Student: The target is a DUF4826 domain-containing protein from Pseudoalteromonas luteoviolacea: MSNSQQQKSLQSWQREQLHVAQRYLAEKGIITNKVIEKECRILPPALAIWRLEDQKGKGYWAVSGQVPTDAVEVKVANTARDVLRHLSFQWQLKADGIMSSGIKDKTQVDFANLLVNKAHDIYAIYDNDKLWANVAS

The starting design is a 79-residue minibinder: SMSDEEFERRYLPALRSSRDNFDEAPPEKKELAFDTFENAADYFIEQAERRGGPAGRRQVREIKEIVAEVAKRLREAQQ

Structure prediction before any mutation:
């Protein structure tokens, strides 16, 4: 695969991840119209961390990729890196809530296990200083 | 479910705001700004289609016309 084809493949993946993030927020009633590119962190093929704004300028973080799609208000994290620490904790709390409930089916148990596994994955990304060496903390 | 009036009041201004962000974007950012705009437009078209009826069909046509115009502006910016 040529460098040009590899760049197009990565750009296509990035476009799809943006679509996924925007749709996730739109389904929650939040229509985003601007990407703050300088604050994003795109780590293909595993993870995209998007900094988005709605039409009133309210800020959001969204993640997509080989992880559960999720979004939080900008106030919970100052940087893309900190988003991963926050979500790793939140996904573990959510998984614990599912596993502690009195009524759960196999789909819920599988989702809780996925959350724990992916929480560990994104925490490992957060904790890898090499991935953040060129990003202001 | 959203009323026709609420749809137009809520979604059309958001779509026009995203178009304005596209128009204001520097040349090297035009593709990202277009992708951002198009994703919002696609979602609104889906919502209008789910609502259906004469108002839903009009809303779909209206949004598609806006998308076509912005796509034209993108092609012109790439010349």
């Amino acid at each position: 695969m040529s460098n040009s084809q590899q760049q197009k493949s990565l750009q296509s993946w990035q476009r799809e991840q943006l679509h996924v993030a925007q749709r996730y927020l739109a389904e929650k009633g939040i229509i985003t119209n601007k990407v703050i590119e300088k604050e994003c962190r795109i780590l293909p093929p595993a993870l995209a961390i998007w900094r988005l704004e709605d039409q009133k300028g309210k800020g959001y973080w969204a993640v997509s990729g080989q992880v559960p799609t999720d979004a939080v208000e900008v106030k919970v994290a100052n940087t893309a890196r900190d988003v991963l620490r926050h979500l790793s904790f939140q996904w573990q709390l959510k998984a614990d809530g599912i596993m502690s409930s009195g009524i759960k089916d196999k789909t819920q148990v599988d989702f809780a296990n996925l959350l724990v596994n992916k929480a560990h994955d994104i925490y490992a990304i957060y904790d890898n200083d090499k991935l953040w060496a060129n990003v202001a903390s | 479910s959203m009323s026709d009036e609420e749809f137009e009041r809520r979604y059309l201004p958001a779509l026009r705001s995203s178009r304005d962000n596209f128009d204001e974007a520097p040349p090297e950012k035009k593709e990202l700004a277009f992708d951002t705009f198009e994703n919002a437009a696609d979602y609104f078209i889906e919502q209008a289609e789910r609502r259906g009826g004469p108002a839903g069909r009009r809303q779909v046509r209206e949004i598609k016309e806006i998308v076509a115009e912005v796509a034209k502006r993108l092609r012109e910016a790439q010349q």

How does it sit on the target?

Tutor: On binder helix 1, A14 touches target I31 and Q55, while S17, S18 and N21 gather around target N33. On helix 2, L32 and T36 lie against target V35, N39 hydrogen-bonds to target H19 and Q22, and Y43 and F44 cover target I31. Binder D35 and E46 form salt bridges with target R15 and R23, respectively. All structures and effects here come from comparing computed models, not from measurement.

Student: What does R10K/L32I do to the binder?

Tutor: It is predicted to be tolerated, ranking about the same, so the starting design remains the baseline. Either residue at position 10 only grazes target G29, and isoleucine meets target V35 and E37 as the similarly sized leucine does.

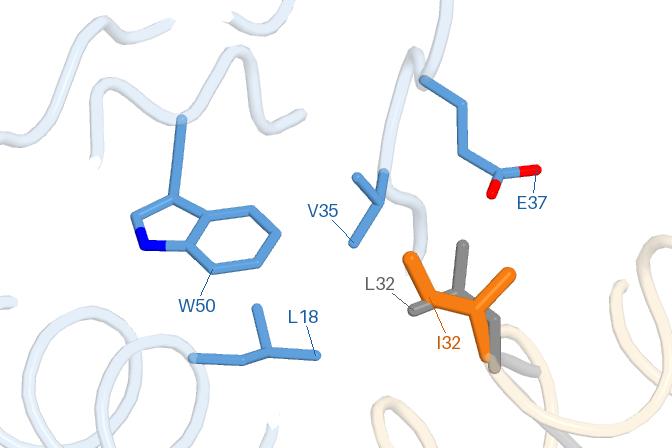
L32I near target V35 and E37, with the old side chain gray, the new one orange and target residues blue. Only one of the repeated predictions is pictured each time, with dashes for its possible hydrogen bonds; the text goes by what most predictions agree on, which may be fewer bonds.

Student: And Y11F/T36V?

Tutor: Computed binding goes up sharply, and this variant becomes the baseline. F11 rests against target I31, which tyrosine only brushed. V36 keeps its backbone hydrogen bond to target Q22 and its packing against N33 and V35, and adds packing against Q22, though binder L32 leaves target V35. Both mutations remove a hydroxyl, which may suit these partly nonpolar surroundings, but neither is tested alone.

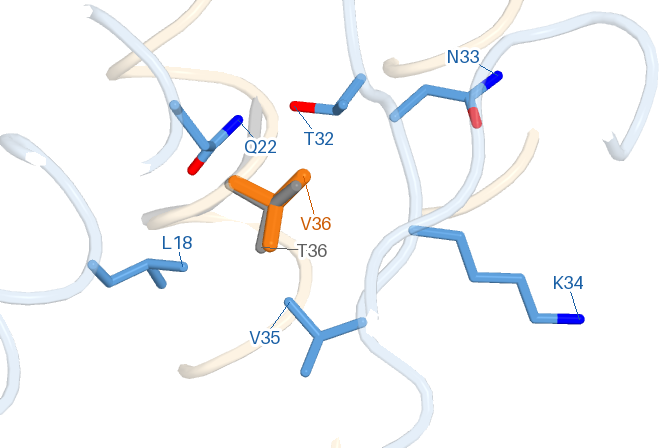
T36V among target Q22, N33 and V35.

Student: What about N39S/E46Q/R50Q?

Tutor: It ranks far worse, with no reliable placement on the target. Serine may be too short to replace N39's bonds to target H19 and Q22, and Q46 lacks the charge for a salt bridge with target R23. Any relief from removing binder R50's positive charge near R23 evidently fails to compensate.

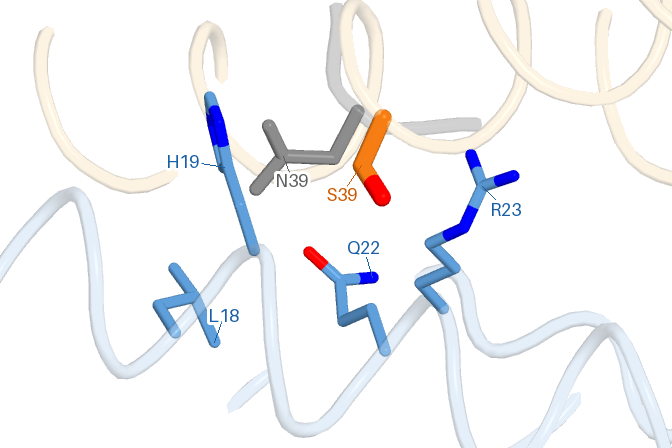
N39S beside target H19 and Q22.

Student: How does V36N/F37L fare?

Tutor: Computed binding goes down steeply, and the binding mode becomes uncertain. Asparagine brings a polar amide where valine fits against target Q22, N33 and V35, plausibly a poor exchange. Binder F37 has no stable target contact but might support the fold.

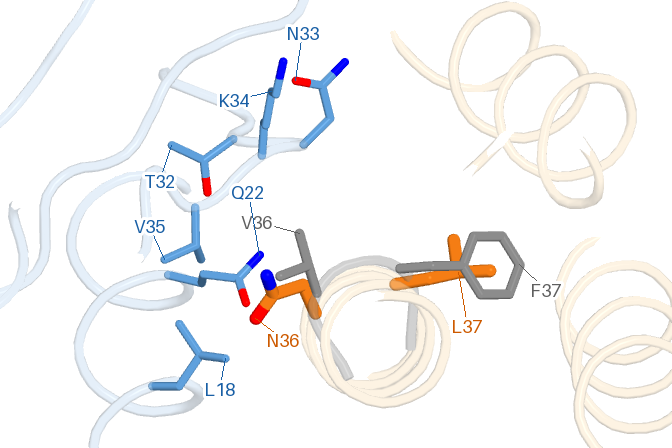
V36N/F37L overlaid on the baseline pose, near target Q22, N33 and V35.

Student: What happens with P13L/Y43L/R50K?

Tutor: The combination is predicted to be very damaging, and no dependable pose emerges. In the baseline, Y43 hydrogen-bonds to the backbone of target A26 and lies against A26, E27 and I31. Leucine has neither the hydroxyl nor the ring, a likely cost, though the other two mutations may contribute.

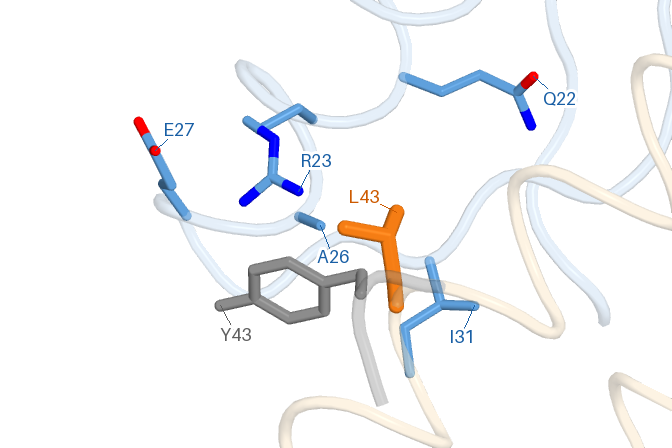
Y43L near target A26, E27 and I31.

Student: And R10L/N21Q?

Tutor: This variant ranks far worse. N21 hydrogen-bonds to both the backbone and side chain of target N33, whereas the longer glutamine reaches along the strand to K34 and the backbone of V35. L10 only skims target Q55, and binder A14 loses its backbone bond to Q55. The length of the amide side chain seems to matter.

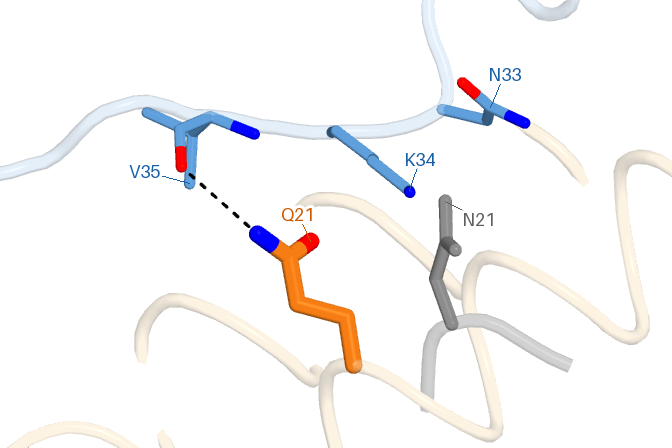
N21Q along target N33, K34 and V35.

Student: What does R10V/S18R/Y43E do?

Tutor: Computed binding goes down greatly, and the binder shifts. R18 brings a positive charge close to target K34, while E43 trades the bond to target A26 for a salt bridge with R23. Binder A14 and S17 lose their hydrogen bonds too. New contacts, including a bridge from binder E31 to target R15, apparently cannot replace the original fit.

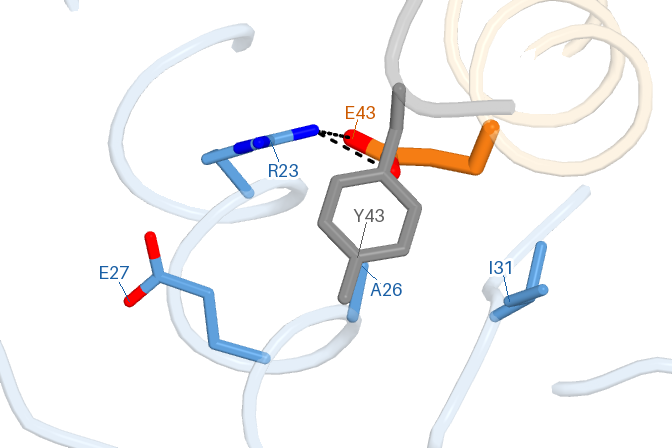
Y43E near target R23, A26 and I31.

Student: How about S18N/N21H?

Tutor: It is predicted to be strongly damaging. N18 scarcely reaches target N33, H21 has no lasting contact, and binder S17 loses its bond to N33. Binder A14 also lets go of target I31 and Q55, suggesting that these larger side chains unseat helix 1.

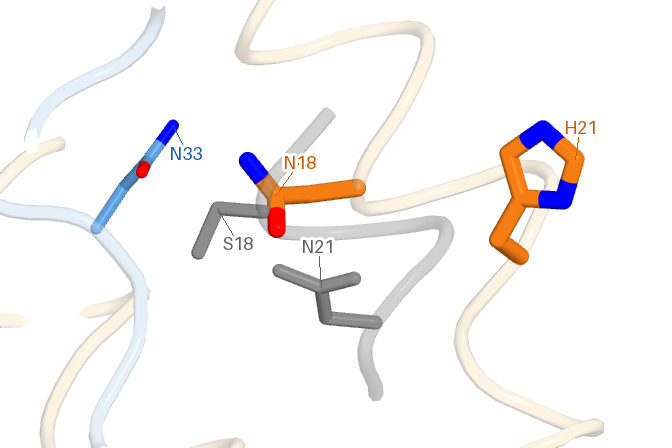
S18N/N21H at target N33, with the old binder overlaid on the new pose.

Student: And N21A/A48L?

Tutor: It ranks worse. Alanine cannot make asparagine's hydrogen bonds to target N33, and position 48 stays off the interface with either residue. The missing bonds are the likelier cause, although L48 could affect the binder internally.

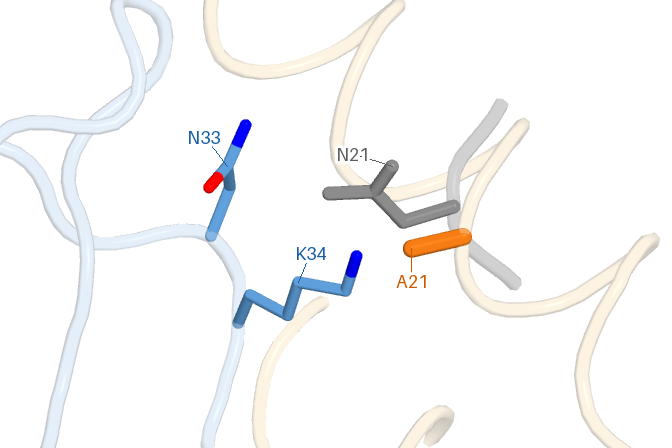
N21A beside target N33 and K34.

Student: What comes of L32Y/Y43F?

Tutor: Computed binding goes down a long way. F43 still lies against target A26, E27 and I31, but has no hydroxyl to bond with the A26 backbone. Y32 adds a hydrogen bond to target Q14 and contact with W50. The lost bond, the extra bulk at position 32, or both could be responsible.

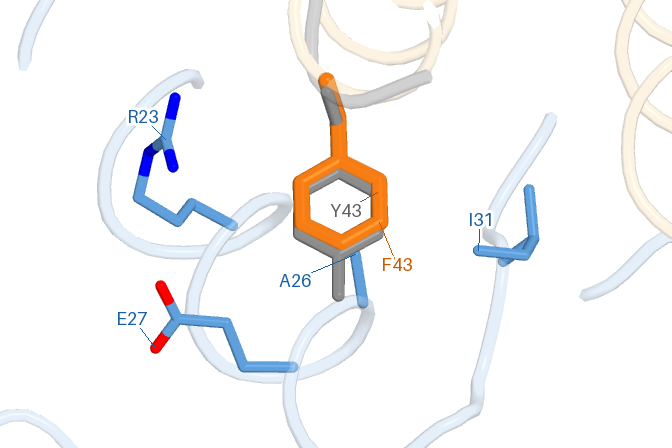
Y43F against target A26, E27 and I31.

Student: What about F11R/P13A?

Tutor: This pair ranks far worse. Arginine gives up phenylalanine's contact with target I31, while position 13 still only grazes target Q55. Uncovering the hydrophobic I31 is a plausible cost, though replacing proline could also alter helix 1.

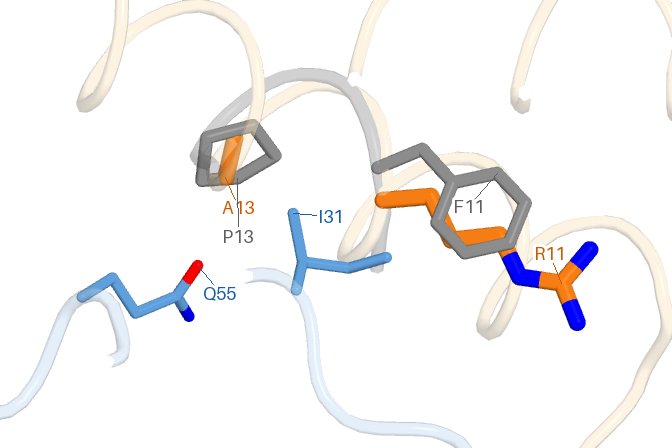
F11R/P13A near target I31 and Q55.

Student: And V36K/P54E?

Tutor: The variant is predicted to be severely damaging and has no trustworthy pose. Binder P54, in helix 3, makes no steady target contact, so suspicion falls on the long, charged lysine entering valine's site beside target Q22, N33 and V35.

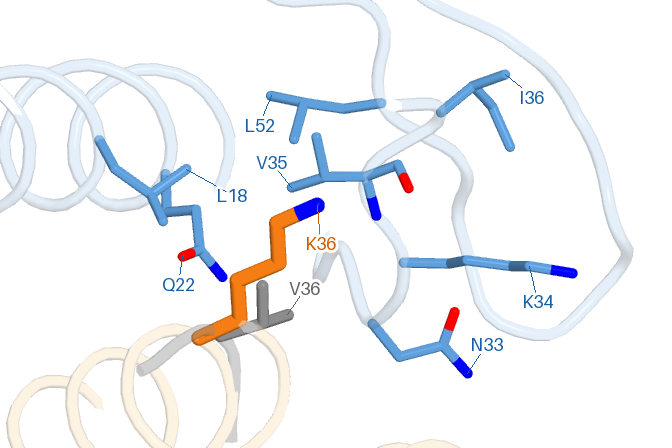
V36K overlaid on the baseline pose, among target Q22, N33, K34 and V35.

Student: How does L32A/N39K do?

Tutor: It ranks far worse, and its placement is too uncertain to read contacts from. Alanine probably falls short of target E37. Lysine cannot both donate and accept side-chain hydrogen bonds as asparagine can, which may matter beside target H19 and Q22.

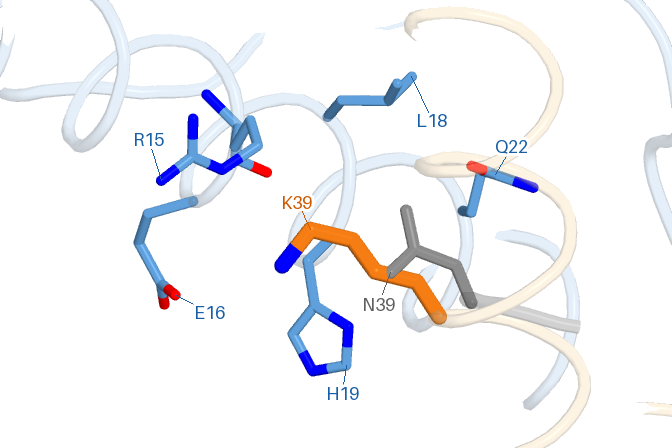
N39K overlaid on the baseline pose, near target H19 and Q22.

Student: What is the effect of R10M/L32P?

Tutor: Computed binding goes down sharply. M10 has no stable contact, P32 still touches target E37, and binder Y43 leaves target E27. These small changes hardly explain the result. Proline lacks a backbone NH and may disturb helix 2.

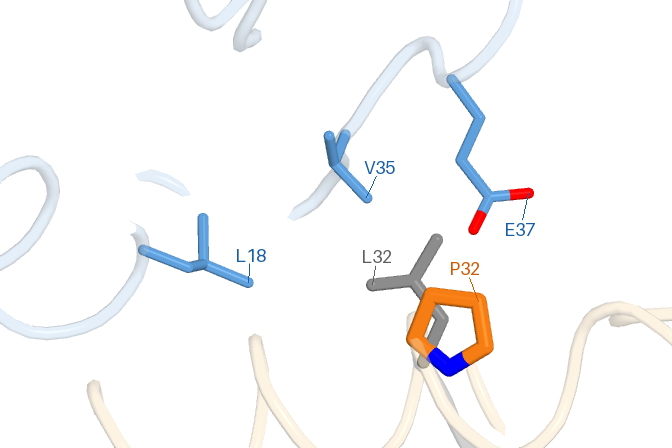
L32P near target V35 and E37.

Student: And A14L/S18T/N39H?

Tutor: Together they are predicted to be highly damaging, leaving no convincing pose. Each enlarges a side chain already touching the target: position 14 at target I31, 18 at N33, and 39 at H19 and Q22. Crowding is a reasonable guess, but no single mutation can be blamed.

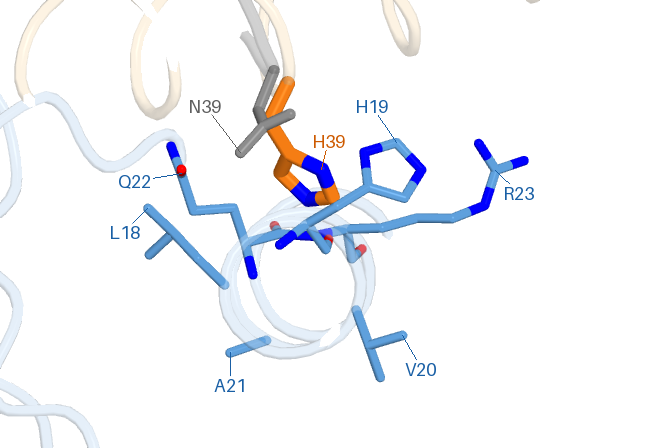
N39H overlaid on the baseline pose, beside target H19 and Q22.

Student: What about D4P/F11Y?

Tutor: It ranks better and becomes the baseline. The restored tyrosine lies against target I31 as phenylalanine does, and position 4 stays off the target, so contacts do not explain the gain. Proline may suit the beginning of helix 1. The result also hints that T36V drove the earlier rise.

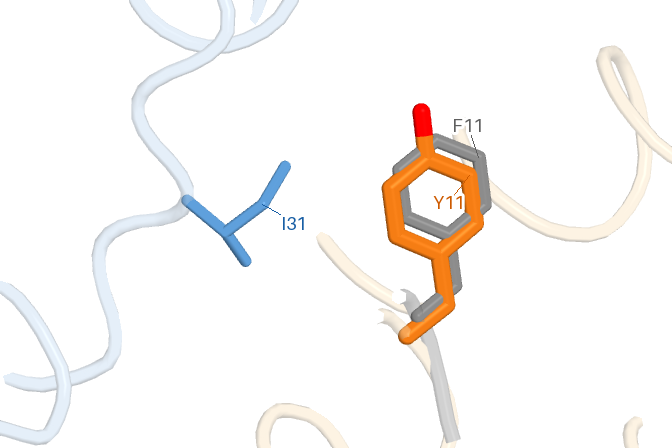
F11Y beside target I31.

Student: How does E8D/S18A/E24A fare?

Tutor: It is predicted to be advantageous, and all three mutations enter the baseline. A18 keeps the contact with target N33, while positions 8 and 24 make none that lasts. Binder D35 regains its salt bridge with target R15 and V36 adds contact with target K34, although binder K29 loses a bridge to target E37. Alanine may steady helix 1 while staying small, but the credit cannot be divided.

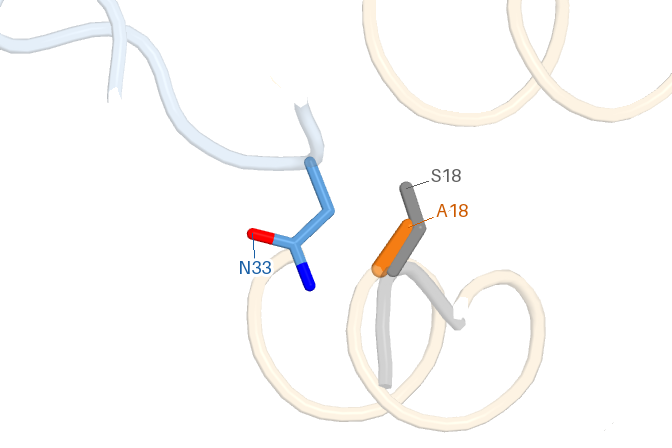
S18A beside target N33.

Student: And S17E/F44M/E46W?

Tutor: Computed binding goes down heavily. E17 retains a hydrogen bond to target N33, but M44 hardly reaches target I31, and W46 forfeits the salt bridge with target R23. Binder A14 also loses its bond to target Q55. Any of these losses could contribute.

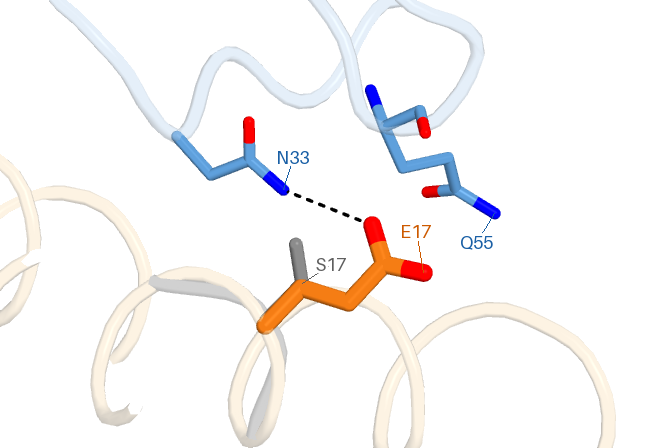
S17E near target N33 and Q55.

Student: What does A14Q/Y43H do?

Tutor: It ranks far worse. Q14 touches target I31 and Q55 but lacks alanine's backbone bond to Q55. H43 stays against target A26 and I31 without tyrosine's hydrogen bond, and binder Y11 comes away from I31. Packing alone at positions 14 and 43 appears insufficient.

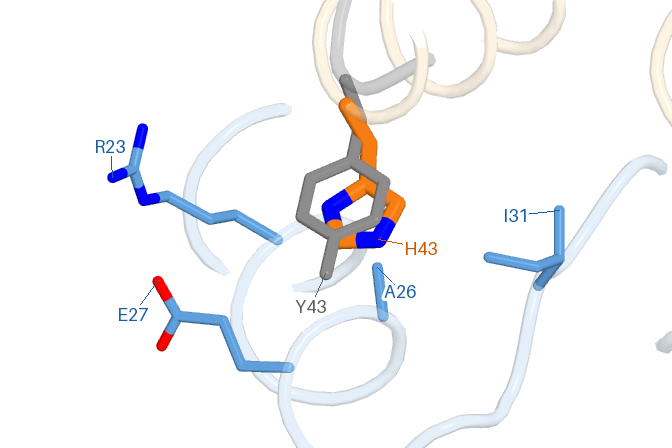
Y43H near target A26 and I31.

Student: Which design is best overall?

Tutor: The one carrying D4P/E8D/S18A/E24A/T36V, which ranks far better than the start and has a confidently predicted interface: SMSPEEFDRRYLPALRSARDNFDAAPPEKKELAFDVFENAADYFIEQAERRGGPAGRRQVREIKEIVAEVAKRLREAQQ

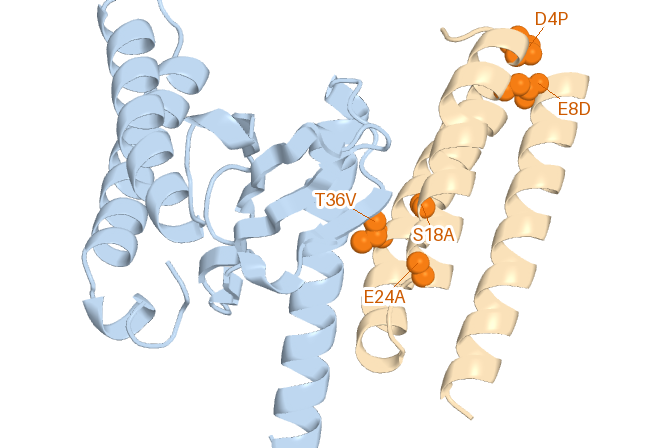
The final complex, with the target pale blue, the binder pale orange and side chains that differ from the start as orange spheres.

Student: So what does this target want from a binder?

Tutor: The predictions favor covering target I31 with aromatic residues at binder positions 11, 43 and 44, plus a small alanine at 14. Tyrosine suits position 43 because it can also bond to the backbone of target A26. Around target N33, they favor a hydrogen-bonding S17, a small residue at 18 and asparagine at 21.

On helix 2, they favor a compact, nonpolar valine at 36, asparagine at 39 for target H19 and Q22, and acidic residues at 35 and 46 facing target R15 and R23. Leucine or isoleucine fits position 32.

Since the mutations come in groups, these preferences are inferences. The predictions argue against enlarging positions 14, 18, 21 or 39, placing an amide or a positive charge at 36, putting proline at 32, and removing the hydroxyl of Y43.